# Side-chain replacements in a nanobody designed against ribosomal RNA large subunit methyltransferase H

## The starting design and how it sits

The starting design is a nanobody of 123 residues, modelled against ribosomal RNA large subunit methyltransferase H from Rhodospirillales. Structures and outcomes here are all computed, and none rests on a binding measurement.

Target sequence: MNFNIIAVGRMKPGPLKNIWDEYQKRLWWRVTIKEVAEKNDFGKNEMRKREAKLLRANIAQGFPVIAMDQRGQTFTSEKFSDCINDFQSNGYNHLNFLIGGSNGLEKTILESCQLTLSMGLMTWPHMLARIMLIEQIYRSQCILNNHPYHK

Starting nanobody: QVQLVETGGGLVQAGGSLRLSCVASGGTFRRNIMGWFRQAPGKERDFVAGISYSGVLIYYQDSVKGRFTISRDNAKNTVYLQMNSLKPEDTAVYYCKAAPLLRLYKADSDGVWGRGTLVTVSS

Predicted starting complex, target first:
């Protein structure tokens, strides 16, 4: 299974990057992250549109696209693992995940996604959302293979 | 080859309810997304609802949200569409489809189609 994460903003060296790297080492599924950023400063609406273009350019075509957005559906870890297993069973060996920056995700890109997921009702920094996502991907790997990491 | 057979159509008064069933038989049952389409007279087939094998992914056309419920029983190889608060504009032939997720919304020849069941909603 291959995971193509496309995220707005560059993660600097530091504690979050170290946590990311630790989960990356534990995964036997291939996880890649592509960081995009608009270099110029524009108004919030224009930034969202420009960021959406950058995100779209990095989507692996012909595979499902999942947006991470606060207003999306909330899953348990078990439901998230079932979702990954359903895509695999449908013959998709790649999944795309989109994570916006501080401006959020542009509406039309959300509407084109097969699923929009929330990490809960609280607001999370977008860099921390990346860590939560890779952790849940690792947890799903464990659930599907009966590894004791998941409870 | 897997075959899809719809049942449960009929005549019902506006505001009434019907439950459609789609039974998969013959050959190996595919783990595709299962869905319902409908075709009103003189119209193209339109997507109504879809459900993944585990039931975690569920999709509805906006016009049926809150009125229709899709579900499945994998032990019986059956997908259901519970239709409540029916309106005359829901009158159509309802088709069951099995397809990959990215093809779910398309009314094309890809995937497996049932033969359809007629639903008529009277005023």
């Amino acid at each position: 299974m291959n995971f193509n994460i496309i995220a707005v903003g560059r993660m600097k060296p530091g504690p979050l990057k170290n946590i990311w790297d630790e989960y990356q080492k534990r995964l036997w599924w291939r996880v890649t992250i592509k960081e995009v950023a608009e270099k110029n400063d524009f108004g919030k609406n224009e930034m969202r549109k420009r960021e959406a273009k950058l995100l779209r350019a990095n989507i692996a075509q012909g595979f499902p696209v999942i947006a991470m957005d606060q207003r999306g559906q909330t899953f348990t870890s078990e439901k998230f693992s079932d979702c990954i297993n359903d895509f695999q069973s449908n013959g998709y060996n790649h999944l795309n995940f989109l994570i916006g920056g501080s401006n959020g995700l542009e509406k039309t890109i959300l509407e084109s996604c097969q699923l929009t997921l929330s990490m809960g009702l609280m607001t999370w920094p977008h860099m921390l959302a990346r860590i939560m996502l890779i952790e849940q991907i690792y947890r799903s790997q464990c659930i599907l293979n009966n590894h004791p990491y998941h409870k | 080859q897997v075959q899809l057979v719809e049942t449960g159509g009929g005549l019902v008064q506006a505001g009434g309810s019907l439950r459609l069933s789609c039974v998969a038989s013959g050959g190996t049952f595919r783990r595709n997304i299962m869905g319902w389409f409908r075709q009103a007279p003189g119209k193209e087939r339109d997507f109504v609802a879809g459900i993944s094998y585990s039931g975690v992914l569920i999709y509805y056309q906006d016009s049926v949200k809150g009125r229709f419920t899709i579900s499945r029983d994998n032990a019986k190889n059956t997908v259901y569409l519970q239709m409540n608060s029916l309106k005359p504009e829901d009158t159509a032939v309802y088709y069951c489809k099995a397809a990959p997720l990215l093809r779910l919304y398309k009314a094309d020849s890809d995937g497996v189609w049932g033969r359809g069941t007629l639903v008529t909603v009277s005023s």

Residues are numbered sequentially along each chain, without an antibody numbering scheme.

The nanobody lies against a helical stretch of the target and the loops beside it. In CDR1, the backbone of R31 forms a hydrogen bond with target N90. In CDR2, S52 and S54 hydrogen-bond to target D86, while V56 rests against target K79, D82 and C83. Binder L57 meets target F87 and L115, and binder Y59 bonds to the backbone of target Q114.

In CDR3, L101 contacts target P64, F87 and Q114, and L102 contacts target G62, F63, Y92 and Q114. Their backbones bond to target N90 and Y92, respectively.

Each step makes replacements in the parent sequence, the best design so far, and is judged against it.

## Step 1: I to F at position 33 and L to F at position 101

Relative to the parent sequence, these replacements greatly strengthen the predicted association. In CDR1, I33 only grazes target N90, whereas F33 lies against D86, F87 and N90. In CDR3, F101 gives up leucine's contact with target P64, keeps F87, N90 and Q114, and adds packing and a backbone hydrogen bond with Y92.

The broad rings plausibly cover the target's aromatic F87 and Y92 more fully, although this step cannot divide the credit. Both replacements enter the parent sequence.

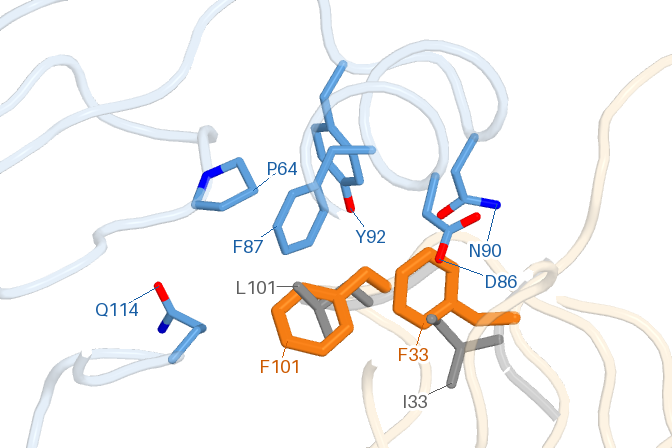
I to F at position 33 and L to F at position 101 near target D86, F87, N90 and Y92, with old side chains gray, new ones orange and target residues blue. Throughout, dashed lines are the polar contacts of just the one model drawn; the text follows the consensus of the predictions, so the two can differ.

## Step 2: Y to W at position 53

With this CDR2 replacement, the predicted affinity stays about where it was. Both rings make only glancing contact with target D86, so the larger one seems to find nothing more to cover. Y53 is retained.

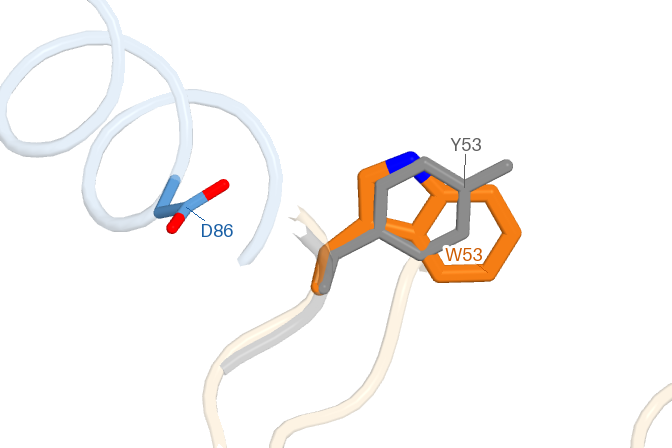
Y to W at position 53, beside target D86.

## Step 3: F to I at position 33

The variant with isoleucine restored probably binds far worse. The ring that spans target D86, F87 and N90 is gone, and the complex can no longer be modelled reliably. Because F101 is still present, this step isolates position 33 and shows that the parent sequence depends on F33, which stays.

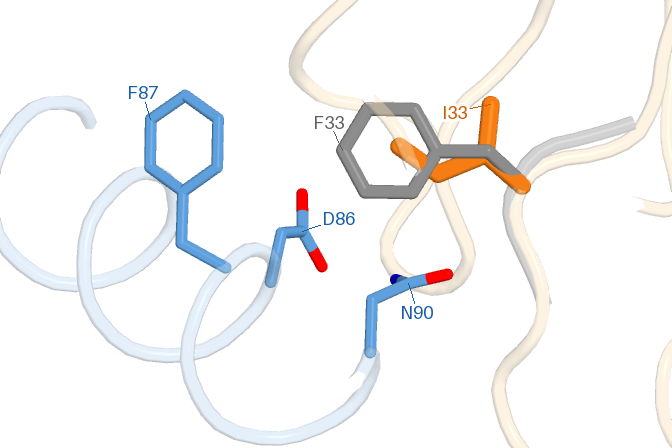
F to I at position 33, with target D86, F87 and N90.

## Step 4: F to L at position 101 and L to I at position 102

This pair is expected to weaken the complex. Binder L101 keeps target F87, N90 and Q114 but loses the packing and backbone bond that F101 makes with Y92. Binder I102 trades target Q114 for P64 and keeps its other partners. The looser hold on Y92 is a plausible cause, though either replacement may contribute. Neither is kept.

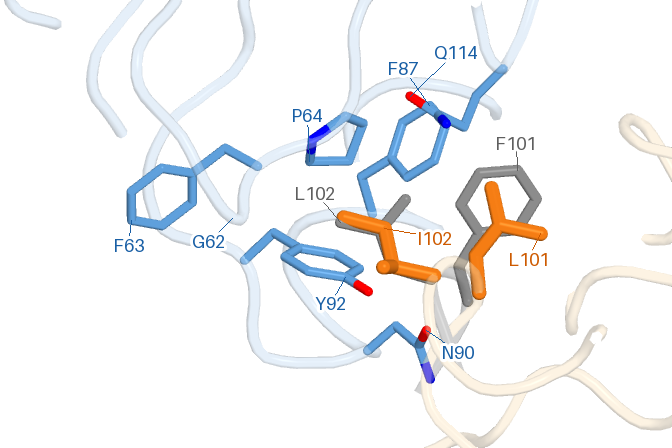
F to L at position 101 and L to I at position 102, among target G62, F63, P64, F87, Y92 and Q114.

## Step 5: R to L at position 30 and V to L at position 56

Together, these replacements greatly weaken the predicted association. In CDR1, L30 lacks even the faint contact of R30 with target N90. In the parent sequence, V56 nestles among target F75, K79, D82 and C83, but L56 reaches only K79 and D82. Binder S54 also loses its packing with D82.

The longer leucine may fit poorly and displace CDR2, although it is not tested alone. Both replacements are discarded.

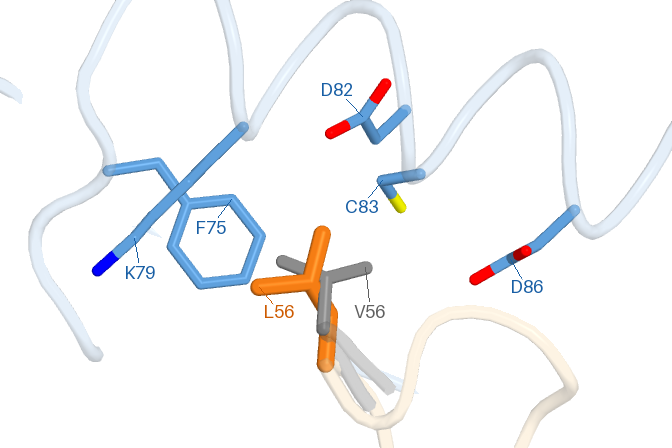
V to L at position 56, with target F75, K79, D82 and C83.

## Step 6: R to N at position 30

With asparagine here, the predicted affinity hardly moves. N30 has no lasting contact with the target, so arginine's light touch on target N90 appears dispensable. This points toward position 56 as the trouble in step 5, without proving it. R30 remains.

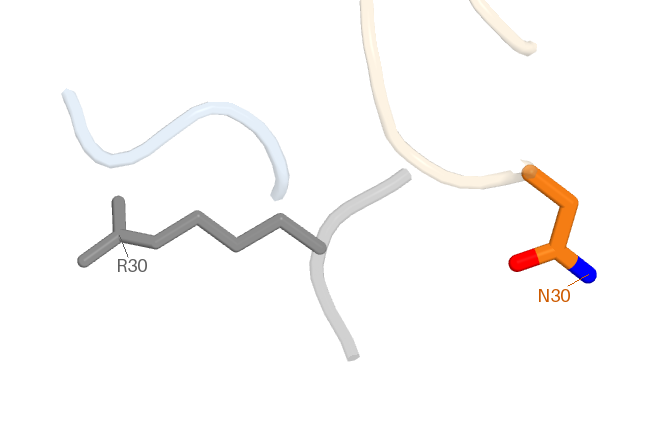
R to N at position 30, with the old binder laid onto the new pose and no target residue close enough to be drawn.

## Step 7: G to D at position 55 and P to R at position 100

This variant probably binds about as well as the parent sequence. In CDR2, D55 just brushes target D86, as glycine does. In CDR3, P100 skims target N90 and Y92, whereas R100 lies against both and hydrogen-bonds to the backbones of N90 and G91. The backbone of binder A99 also gains a bond to N90.

The added contacts bring no predicted benefit. Removing water from arginine may cost what its bonds return, or repulsion between binder D55 and target D86 may cancel a gain. The parent sequence is unchanged.

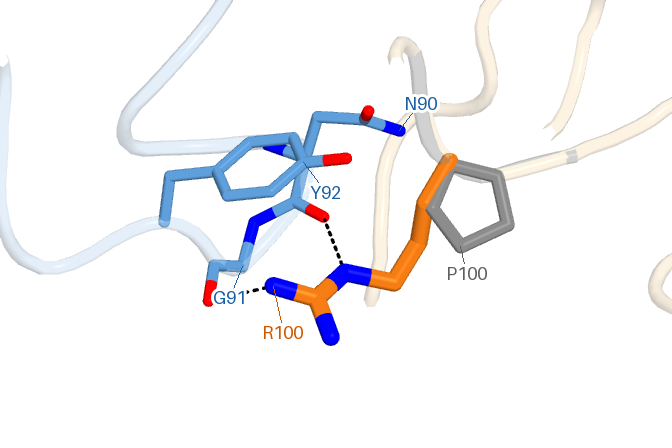
P to R at position 100, with target N90, G91 and Y92.

## Step 8: S to R at position 54 and Y to V at position 59

These CDR2 replacements are expected to weaken the complex severely, and no dependable pose emerges. S54 touches target D82 and bonds to D86 through both side chain and backbone. Arginine complements those acids in charge but may be too long for the space. Valine, meanwhile, cannot supply the bond from Y59 to the backbone of target Q114. Either change could be responsible, and both are dropped.

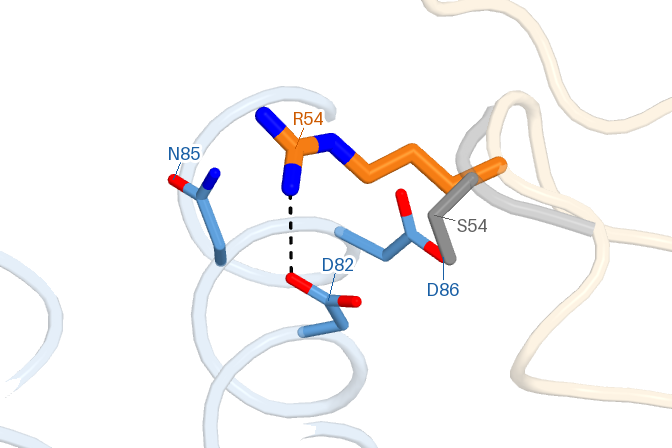
S to R at position 54, with target D82, N85 and D86.

## Step 9: S to D at position 52 and L to P at position 57

The predicted association becomes much weaker with this pair, and the binder's placement is uncertain. Aspartate puts a negative charge where S52 bonds to the acidic target D86. Proline removes the leucine that rests against target C83, F87 and L115, and it constrains the backbone. Both are plausible liabilities, and neither is carried forward.

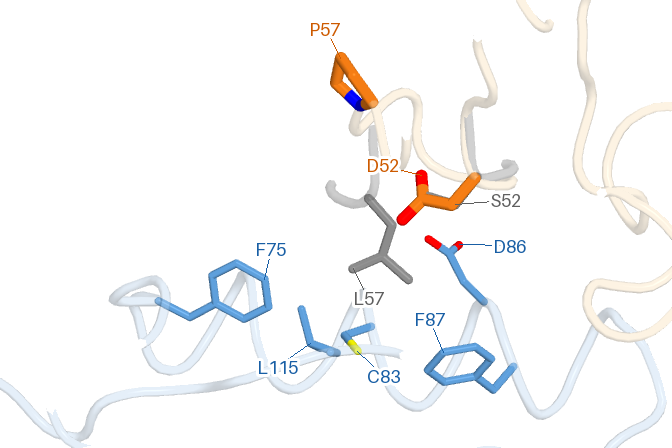
L to P at position 57 and S to D at position 52 near target C83, D86, F87 and L115, with the variant laid onto the earlier design's pose.

## Step 10: L to Y at position 57

With tyrosine here, the predicted affinity falls sharply. Y57 keeps target L115 and bonds to the backbone of Q114, but loses C83 and F87. Nearby, binder S54 loses its packing with target D82, V56 parts from C83, and Y59 loses its own bond to Q114. The ring seems too bulky for leucine's place and unsettles CDR2. L57 stays.

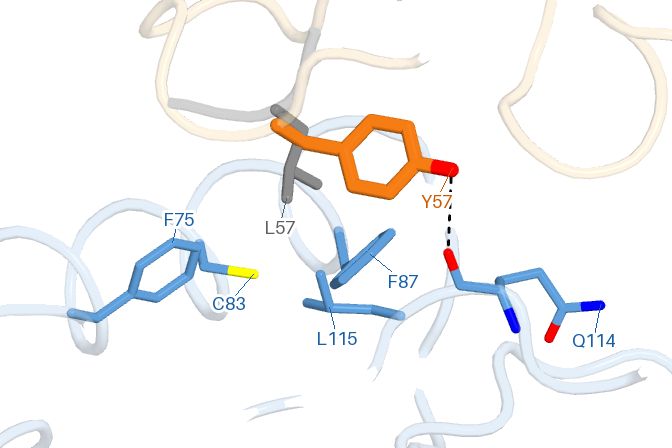
L to Y at position 57, with target C83, F87, Q114 and L115.

## Step 11: S to W at position 52 and Y to I at position 59

This variant probably binds far worse, and it yields no trustworthy model of the complex. Tryptophan brings great bulk where a small serine meets target D86, and isoleucine has no hydroxyl for the backbone of target Q114. As in step 8, the loss of Y59 accompanies another change, so its own cost is unknown. The parent sequence stands.

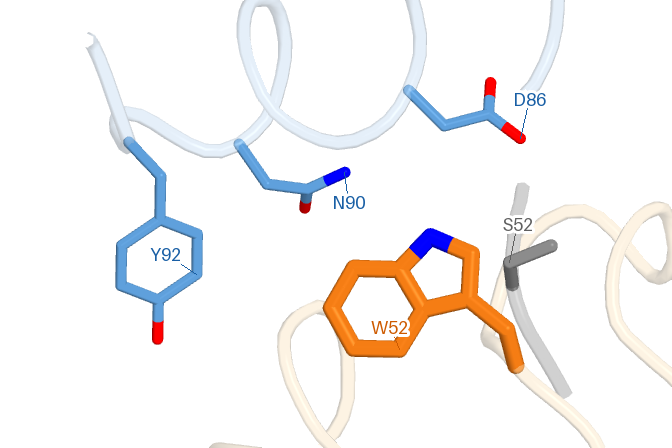
S to W at position 52, with target D86, N90 and Y92.

## Step 12: Y to K at position 53 and L to H at position 102

These replacements are expected to destabilize the complex greatly. K53 exchanges tyrosine's slight contact with target D86 for a hydrogen bond to S89. H102, however, keeps only a trace of contact with target Y92, losing leucine's backbone bond there and its packing with G62, F63 and Q114. Binder F33 also lifts away from target D86 and F87.

A polar histidine probably suits this largely nonpolar patch poorly, though a role for lysine cannot be excluded. Neither is retained.

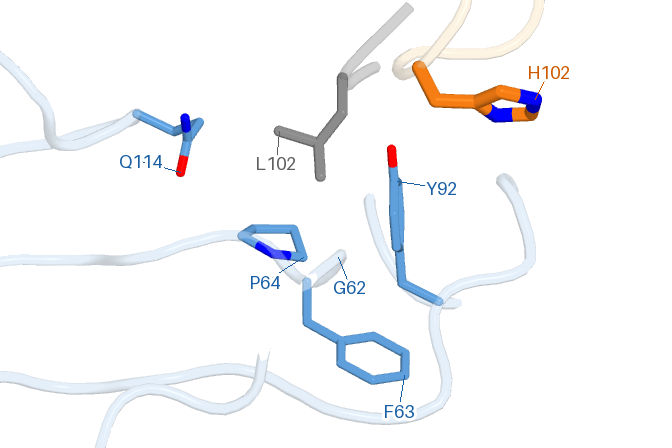
L to H at position 102, with target G62, F63, P64, Y92 and Q114.

## Step 13: F to A at position 33

Alanine greatly weakens the predicted association. A33 loses target D86 and F87 and scarcely reaches N90. The effect spreads to CDR3, where F101 loses its packing and backbone bond with target Y92, and L102 loses G62. The ring at position 33 thus appears both to cover the helix and to help seat CDR3. F33 is kept.

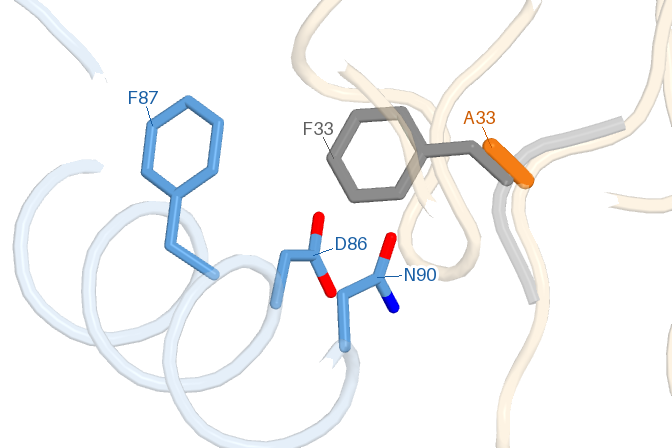
F to A at position 33, with target D86, F87 and N90.

## Step 14: L to F at position 57

With phenylalanine here, the predicted affinity drops steeply, and the pose is unreliable. Since this ring has no hydroxyl, polarity alone is unlikely to explain step 10. The site formed by target C83, F87 and L115 seems to fit leucine's shape better than either ring, and L57 remains.

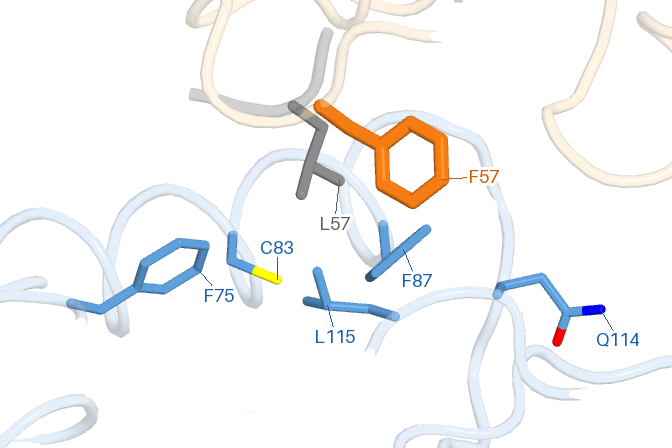
L to F at position 57, with target F75, C83, F87 and L115.

## Step 15: S to G at position 52

The glycine variant probably binds about the same. G52 loses the hydrogen bond to target D86 and keeps only marginal contact, while binder V56 slips off target C83. The serine hydroxyl is apparently expendable, so any harm from aspartate or tryptophan here would more likely come from charge or bulk. S52 is retained.

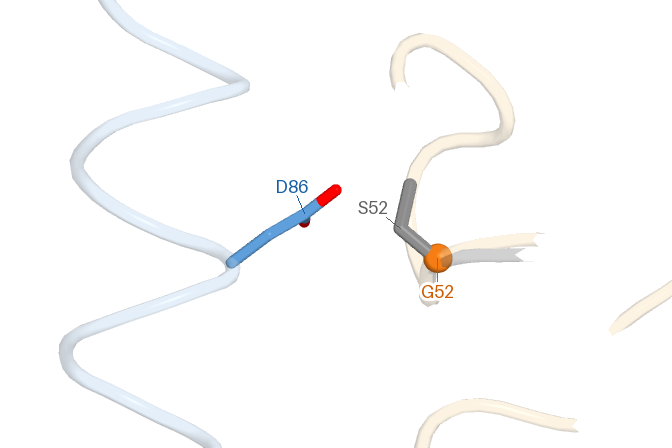
S to G at position 52, beside target D86.

## Step 16: P to F at position 100

This replacement is expected to strengthen the complex. Proline only skims target N90 and Y92, whereas F100 rests against N90. CDR1 gains contacts too: the backbone of R30 bonds to target N90, and N32 bonds to S89 and N90.

The ring may help settle CDR1 against the helix. Simply removing proline seems a weaker explanation, since the arginine variant of step 7, which also carries D55, gains nothing. F100 joins the parent sequence.

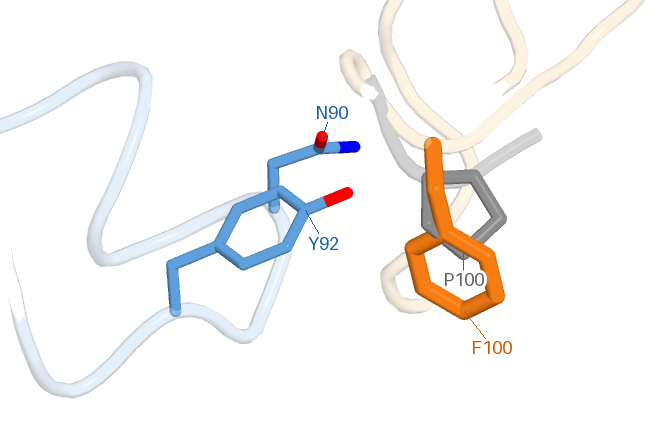
P to F at position 100, with target N90 and Y92.

## Step 17: F to P at position 100 and Y to L at position 105

Relative to the new parent sequence, this pair greatly weakens the predicted association. P100 lies against target Y92 instead of N90. The bonds from binder R30 and N32 to the helix disappear, although the backbone of R31 regains its bond to N90.

Neither Y105 nor L105, in CDR3, makes persistent contact with the target. The loss appears larger than the gain in step 16, so Y105 may matter indirectly, but the contacts do not show how. Both replacements are discarded.

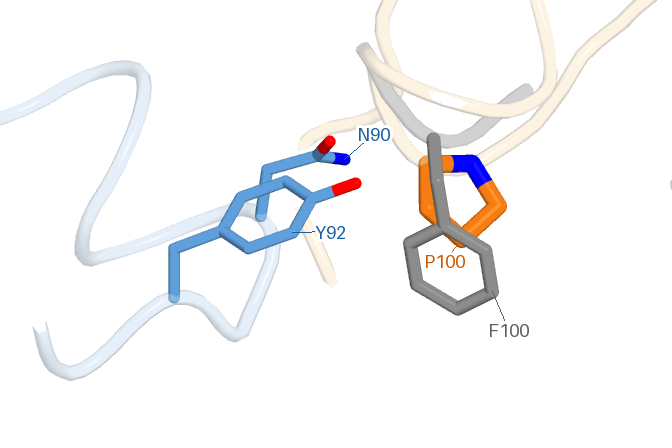
F to P at position 100, with target N90 and Y92.

## The resulting design

The best design is that of step 16, which carries I to F at position 33, P to F at position 100 and L to F at position 101. Its interface is modelled with confidence, and it is predicted to bind far better than the starting design.

Final nanobody: QVQLVETGGGLVQAGGSLRLSCVASGGTFRRNFMGWFRQAPGKERDFVAGISYSGVLIYYQDSVKGRFTISRDNAKNTVYLQMNSLKPEDTAVYYCKAAFFLRLYKADSDGVWGRGTLVTVSS

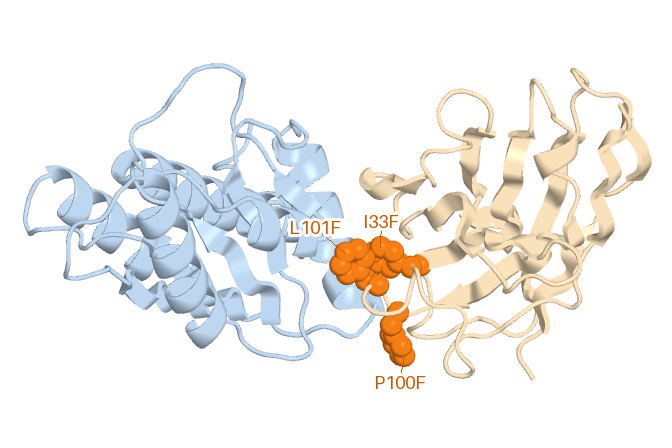
The whole final complex, with the target pale blue, the binder pale orange and the side chains that differ from the start as orange spheres.

## What this target wants from a binder

The predictions favor aromatic cover around target F87, N90 and Y92. Binder F33 has the clearest support, since isoleucine and alanine each fare far worse. F100 adds a gain, accompanied by hydrogen bonds from CDR1 to target S89 and N90. F101 and L102 combine nonpolar packing with backbone bonds to N90 and Y92, although neither position is changed alone.

In CDR2, the predictions favor compact side chains: leucine at position 57 against target F75, C83, F87 and L115, valine at 56, serine at 54 beside target D86, and serine or glycine at 52. Y59 and its bond to target Q114 are worth preserving. The evidence for positions 54, 56 and 59 comes only from paired replacements. Positions 30, 53 and 55 allow some variation.

The predictions argue most directly against shrinking position 33 or placing an aromatic ring at 57. Less certainly, they discourage extra bulk at 52, 54 or 56, an acid at 52 and histidine at 102. A new hydrogen bond is not enough by itself to improve predicted binding, especially when it comes at the expense of well-fitted nonpolar contacts.